The binder covered a patch of an intein from Cyclobacteriaceae where several strands, their adjoining loops and a helix came together. Nonpolar side chains lay along the strands, with basic residues close by and acidic ones on the helix. The binder was a 66-residue minibinder that met this surface mainly through its first two helices.

Target sequence: MERAFDFNQNIPQQSKILDTPVQLQNQHLIIQNDLANQVIGEERQTYAAMMPEERKILLTKASNKAFKAKFKPIMLFVKQKNIKGDKSISLQEFFADHPDLSQENQVLKYSFDEKEGILEIHIL

Starting binder sequence: SEEEGNMNLEEFEFAYDFARRRGFNDEQDEQFLIFLRRERRRKGWESWEELYRAVERIFREFLRSQ

Each candidate was ranked against the working design, the best one up to that point. All structures, and the direction of every change in binding, came from computation and were never checked by measurement.

## Candidate 1: E30H

The E30H variant was predicted to bind far less tightly than the working design. On the binder's second helix, E30 had lain against target F77, K79 and S90, forming a salt bridge to K79 and a hydrogen bond to the S90 backbone. The variant could not be placed reliably, but a mostly neutral histidine probably made a poor substitute for the carboxylate.

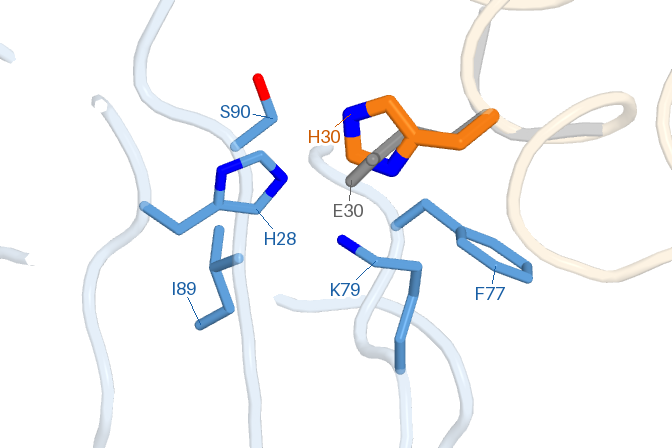
E30H laid onto the earlier pose, with the old side chain gray, the new one orange, and target residues including F77, K79 and S90 blue. These views use one predicted model apiece and draw its polar contacts as dashes; the text follows the consensus of the predictions, so the two can differ.

## Candidate 2: N6S+E13D+I34T

In the N6S+E13D+I34T variant, predicted recognition of the target was much poorer. Binder loop residue N6 had hydrogen-bonded to the backbone of target P73, first-helix E13 had paired with target R44, and second-helix I34 had rested on target Q92 and E93. Smaller side chains may have fallen short of these partners, but no dependable structure emerged and the effects could not be separated.

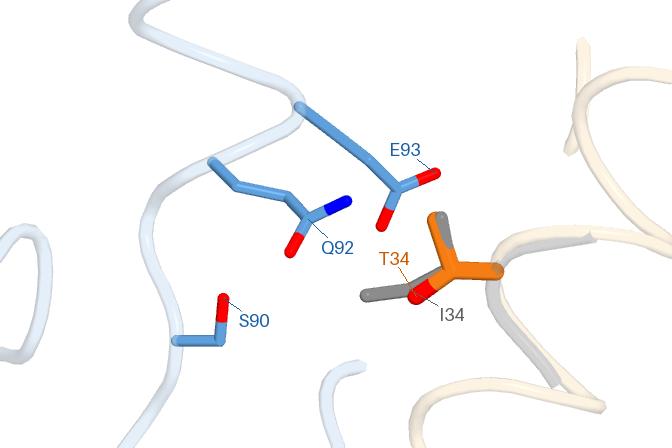
I34T laid onto the earlier pose beside target S90, Q92 and E93.

## Candidate 3: E30F

With E30F, computed binding suffered severely, and the binder's placement was uncertain. Phenylalanine offered packing surface but no salt bridge to target K79 or side-chain hydrogen bond to target S90. Together with E30H, this suggested that the site preferred a flexible acid to a ring.

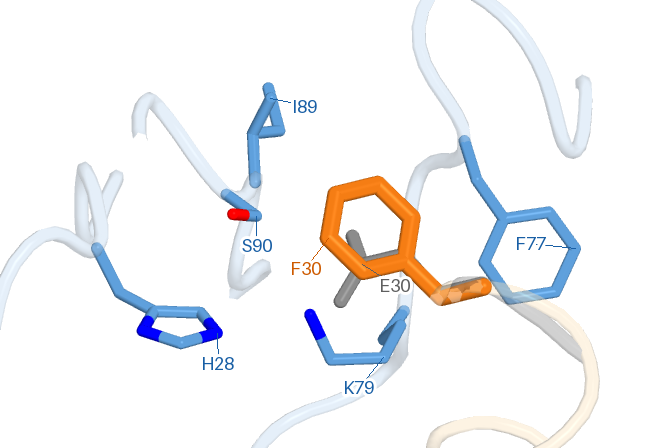
E30F overlaid on the earlier pose among target H28, F77, K79 and S90.

## Candidate 4: Q31R

The predicted effect of Q31R on binding was strongly negative. Q31, on the binder's second helix, had hydrogen-bonded to target Q92. The longer, positively charged arginine may have spoiled that pairing of amides, although no trustworthy pose was available to show it.

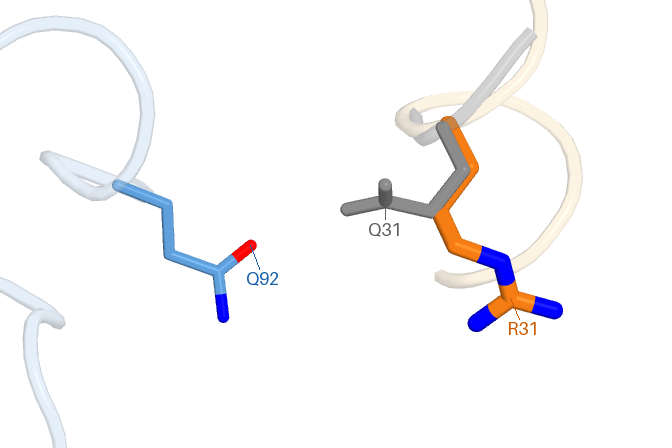
Q31R beside target Q92.

## Candidate 5: N6Y+F12I+E27L

Once N6Y+F12I+E27L was made, the modelled interaction was badly undermined and had no well-defined geometry. F12, on the binder's first helix, had nestled among target R44, Q45, M75 and F77, where a branched isoleucine could hardly copy a flat ring. The candidate also enlarged the binder's contact with target P73 and removed the charge by which second-helix E27 paired with target K79, so no single replacement could be blamed.

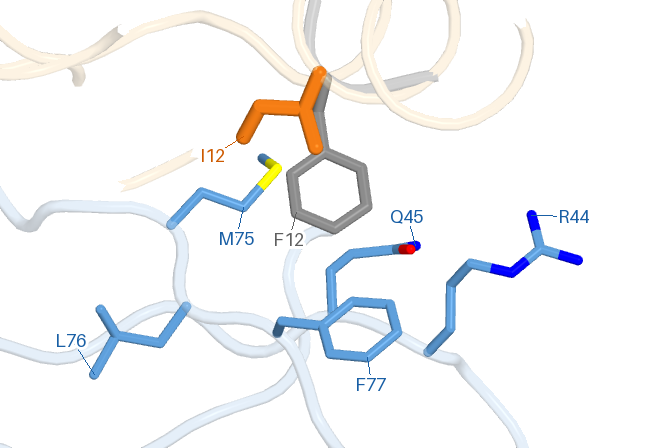
F12I laid onto the earlier pose against target R44, Q45, M75 and F77.

## Candidate 6: N6M+N8W+E13Y

What N6M+N8W+E13Y produced was far weaker predicted binding, with no credible pose. The binder gave up the amide that bonded to target P73 and the acid that paired with target R44, while loop residue N8, which had only grazed target M75, became a bulky tryptophan. Either the lost polar groups or the added bulk could have been responsible.

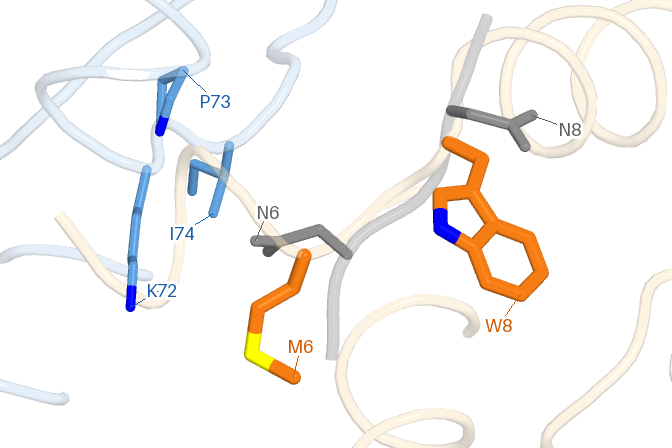
N6M and N8W overlaid on the earlier pose near target K72, P73 and I74.

## Candidate 7: E27H

The complex with the E27H variant was predicted to be about as tight as that of the working design. Binder E27 had leaned on target K79 and formed a salt bridge with it, whereas histidine scarcely reached it. Binder D29 also came to rest on target F77. The bridge appeared dispensable, perhaps because binder E30 could still pair with the same lysine. The replacement was not kept.

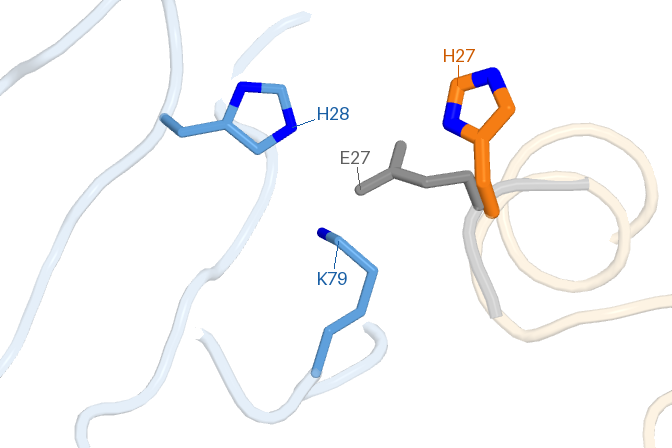
E27H beside target H28 and K79.

## Candidate 8: L9W

Modelled recognition of the target was far poorer in the L9W variant. L9, on the binder's first helix, had fitted against target Q45 and M75. The much larger indole may have crowded that spot, though the complex was too uncertain to confirm a clash.

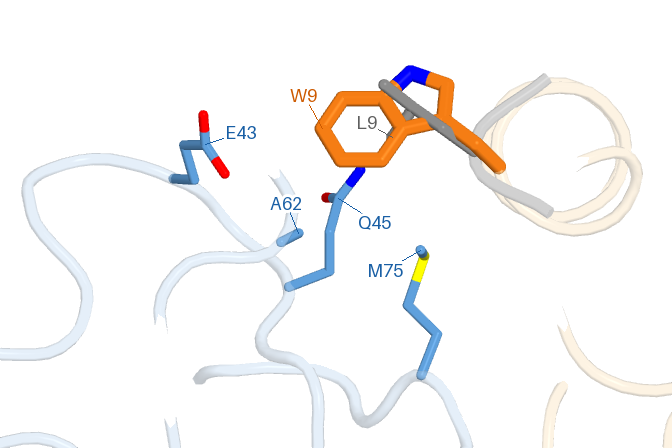
L9W with target E43, Q45, A62 and M75.

## Candidate 9: F12Y

In the case of F12Y, predicted binding suffered greatly, and no reliable arrangement was found. Tyrosine kept the ring that had touched target R44, Q45, M75 and F77 and added only a hydroxyl. The site plausibly lacked room or a hydrogen-bond partner for that group.

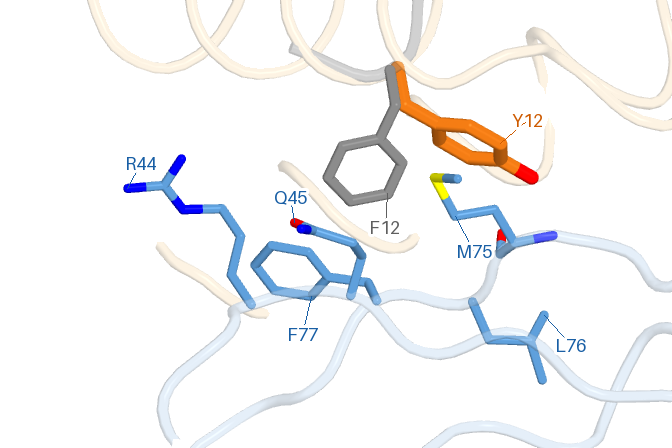
F12Y laid onto the earlier pose among target R44, Q45, M75 and F77.

## Candidate 10: F12L

The effect of F12L on computed binding was sharply negative, leaving the pose unresolved. Leucine remained nonpolar but lacked the broad face that phenylalanine had presented to target M75 and F77, so hydrophobicity alone seemed insufficient. The starting sequence remained the working design.

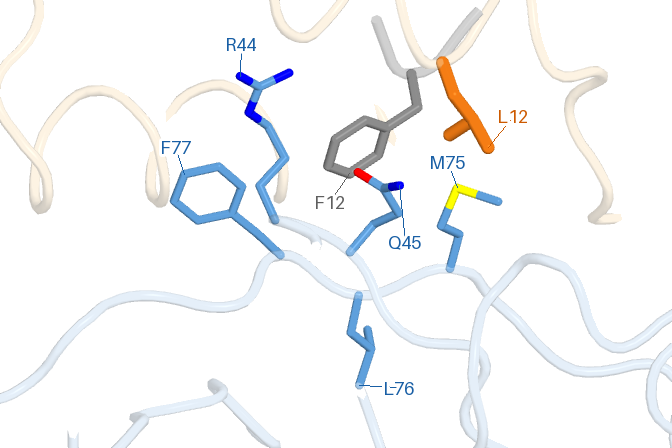
F12L overlaid on the earlier pose near target Q45, M75, L76 and F77.

## Candidate 11: Y16V

Once Y16V was made, the predicted interaction was strengthened. On the binder's first helix, valine touched target R44 and F77, as tyrosine had. Binder D17 gained a salt bridge to target R44 and binder D29 met target F77, although binder R20 now stood near the like charge of target R44. The smaller side chain may have let its neighbours approach the surface. Y16V entered the working design.

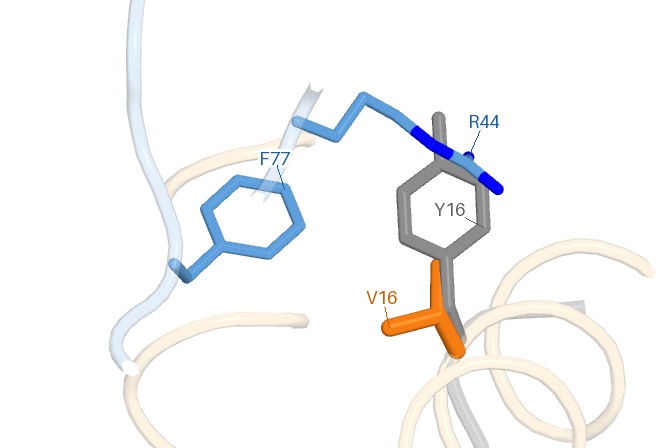
Y16V against target R44 and F77.

## Candidate 12: F12L+I34N+R37W

F12L+I34N+R37W produced much weaker modelled binding and no convincing placement. On the binder's second helix, R37 had hydrogen-bonded to the backbone of target M75 and formed a salt bridge with target E93, a double role that tryptophan could not fill. I34N made the contact with target Q92 and E93 polar. Because F12L had already fared badly alone, the cost of the other two remained unknown.

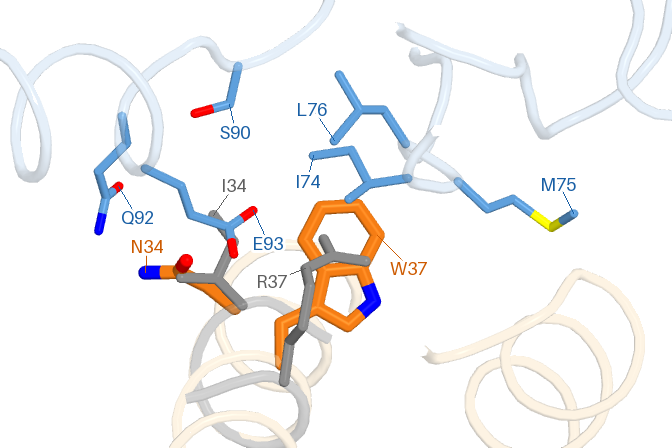
R37W and I34N laid onto the earlier pose near target M75, Q92 and E93.

## Candidate 13: F12M

The F12M complex was predicted to be far less tight than that of the working design. The binder shifted, and methionine lay on target I74 and M75, giving up the ring's contacts with target R44, Q45 and F77. Binder L9 left target Q45 for Y47, K68 and P73, binder N6 lost its hydrogen bond to target P73, and binder V16 parted from target F77. Phenylalanine thus seemed to help fix the position of the whole binder.

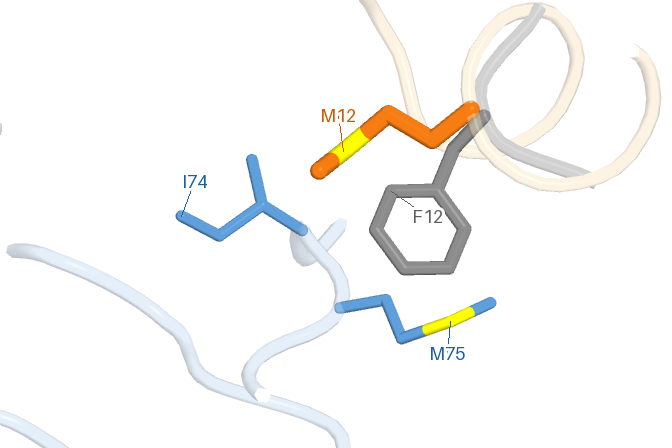
F12M beside target I74 and M75, with the old binder laid onto the new pose.

## Candidate 14: F12L

In the F12L variant, now built with V16 present, predicted recognition was again far poorer and the pose doubtful. The valine one helical turn away apparently did nothing to relieve the need for a ring against target M75 and F77.

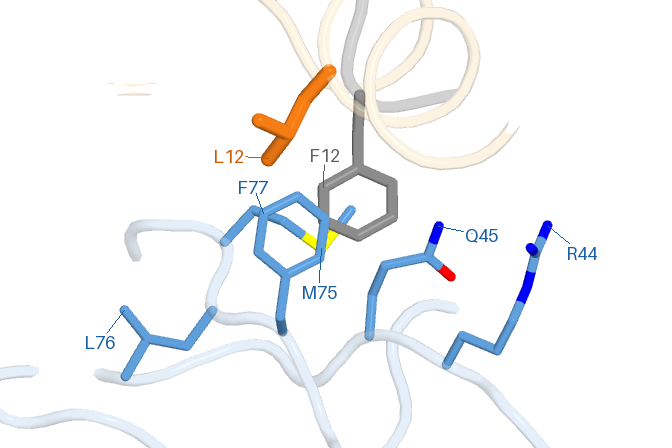
F12L with target R44, Q45, M75, L76 and F77.

## Candidate 15: R20E

With R20E, computed binding improved. On the binder's first helix, a positive charge near target R44 became a negative one that formed a salt bridge with it. Binder D26 and D29 also paired with that arginine, while binder D17 let go. Exchanging repulsion for attraction was the likely benefit, and R20E joined Y16V in the working design.

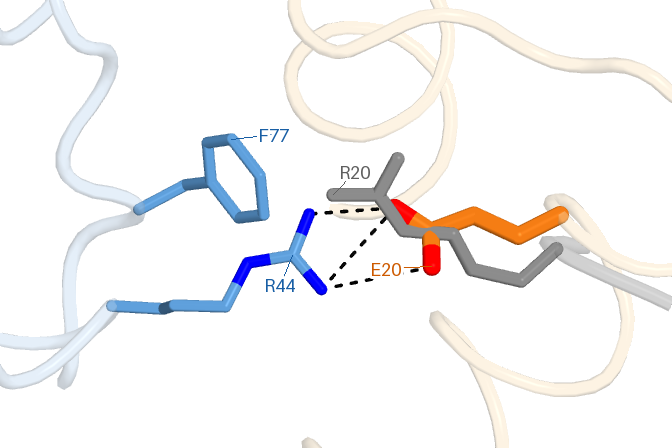
R20E near target R44 and F77.

## Candidate 16: E2L+D29I+W48S

The predicted effect of E2L+D29I+W48S on binding was positive. Binder loop residue E2 had only brushed target K68, whereas leucine settled against target I74, E93, F94 and D97, a partly nonpolar, partly acidic patch likely to repel glutamate. On the second helix, I29 kept the contact with target F77 but gave up the bridge to target R44. Position 48, on the third helix, had no persistent target contact before or after.

Elsewhere, binder E3 reached target K72, binder N6 hydrogen-bonded to the backbone of target M75, and binder F12 touched target L76, while binder E30 left target F77. The new leucine packing was a plausible source of the gain, but no replacement was tested alone. All three were kept.

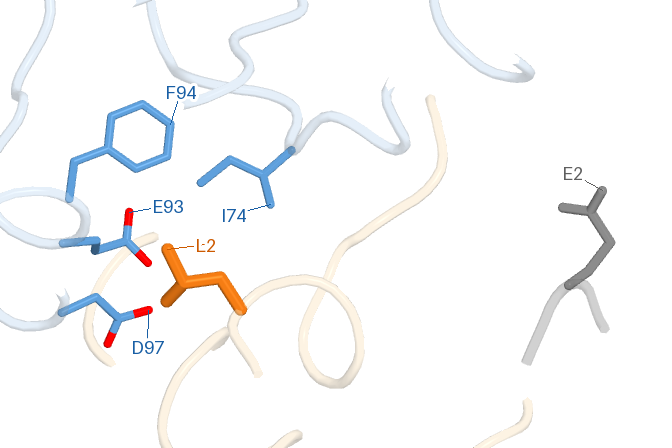
E2L among target I74, E93, F94 and D97, with the old binder laid onto the new pose.

## The resulting design

The best design carried E2L+Y16V+R20E+D29I+W48S and ranked far above the start in predicted binding.

Final binder sequence: SLEEGNMNLEEFEFAVDFAERRGFNDEQIEQFLIFLRRERRRKGWESSEELYRAVERIFREFLRSQ

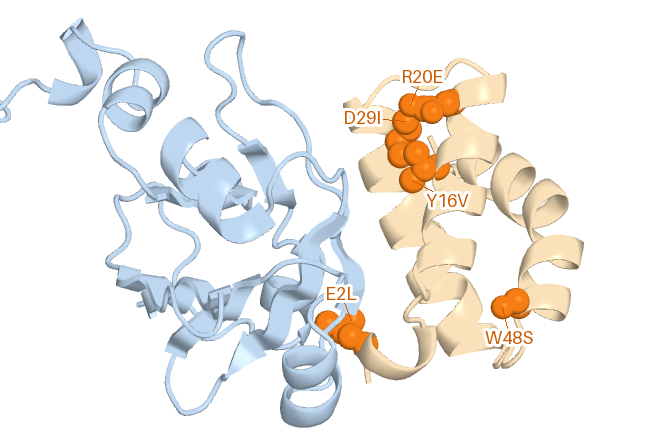
The whole final complex, with the target pale blue, the binder pale orange and the side chains that differ from the start as orange spheres.

The predictions favored a nonpolar core over target M75 and F77, built on phenylalanine at binder position 12 and flanked by the aliphatic L9, V16, I29 and L33. Binder L2 and I34 extended the packing to the target's helix, though neither was tested separately.

Around that core they favored acids facing the target's basic residues, notably binder E20 at target R44 and binder E30 at target K79, along with binder Q31 at target Q92. Binder N6 and R37 supplied hydrogen bonds to the target backbone, and position 27 tolerated histidine. The predictions weighed against tyrosine, leucine or methionine at binder position 12, tryptophan at 9, rings at 30, and arginine at 20 or 31.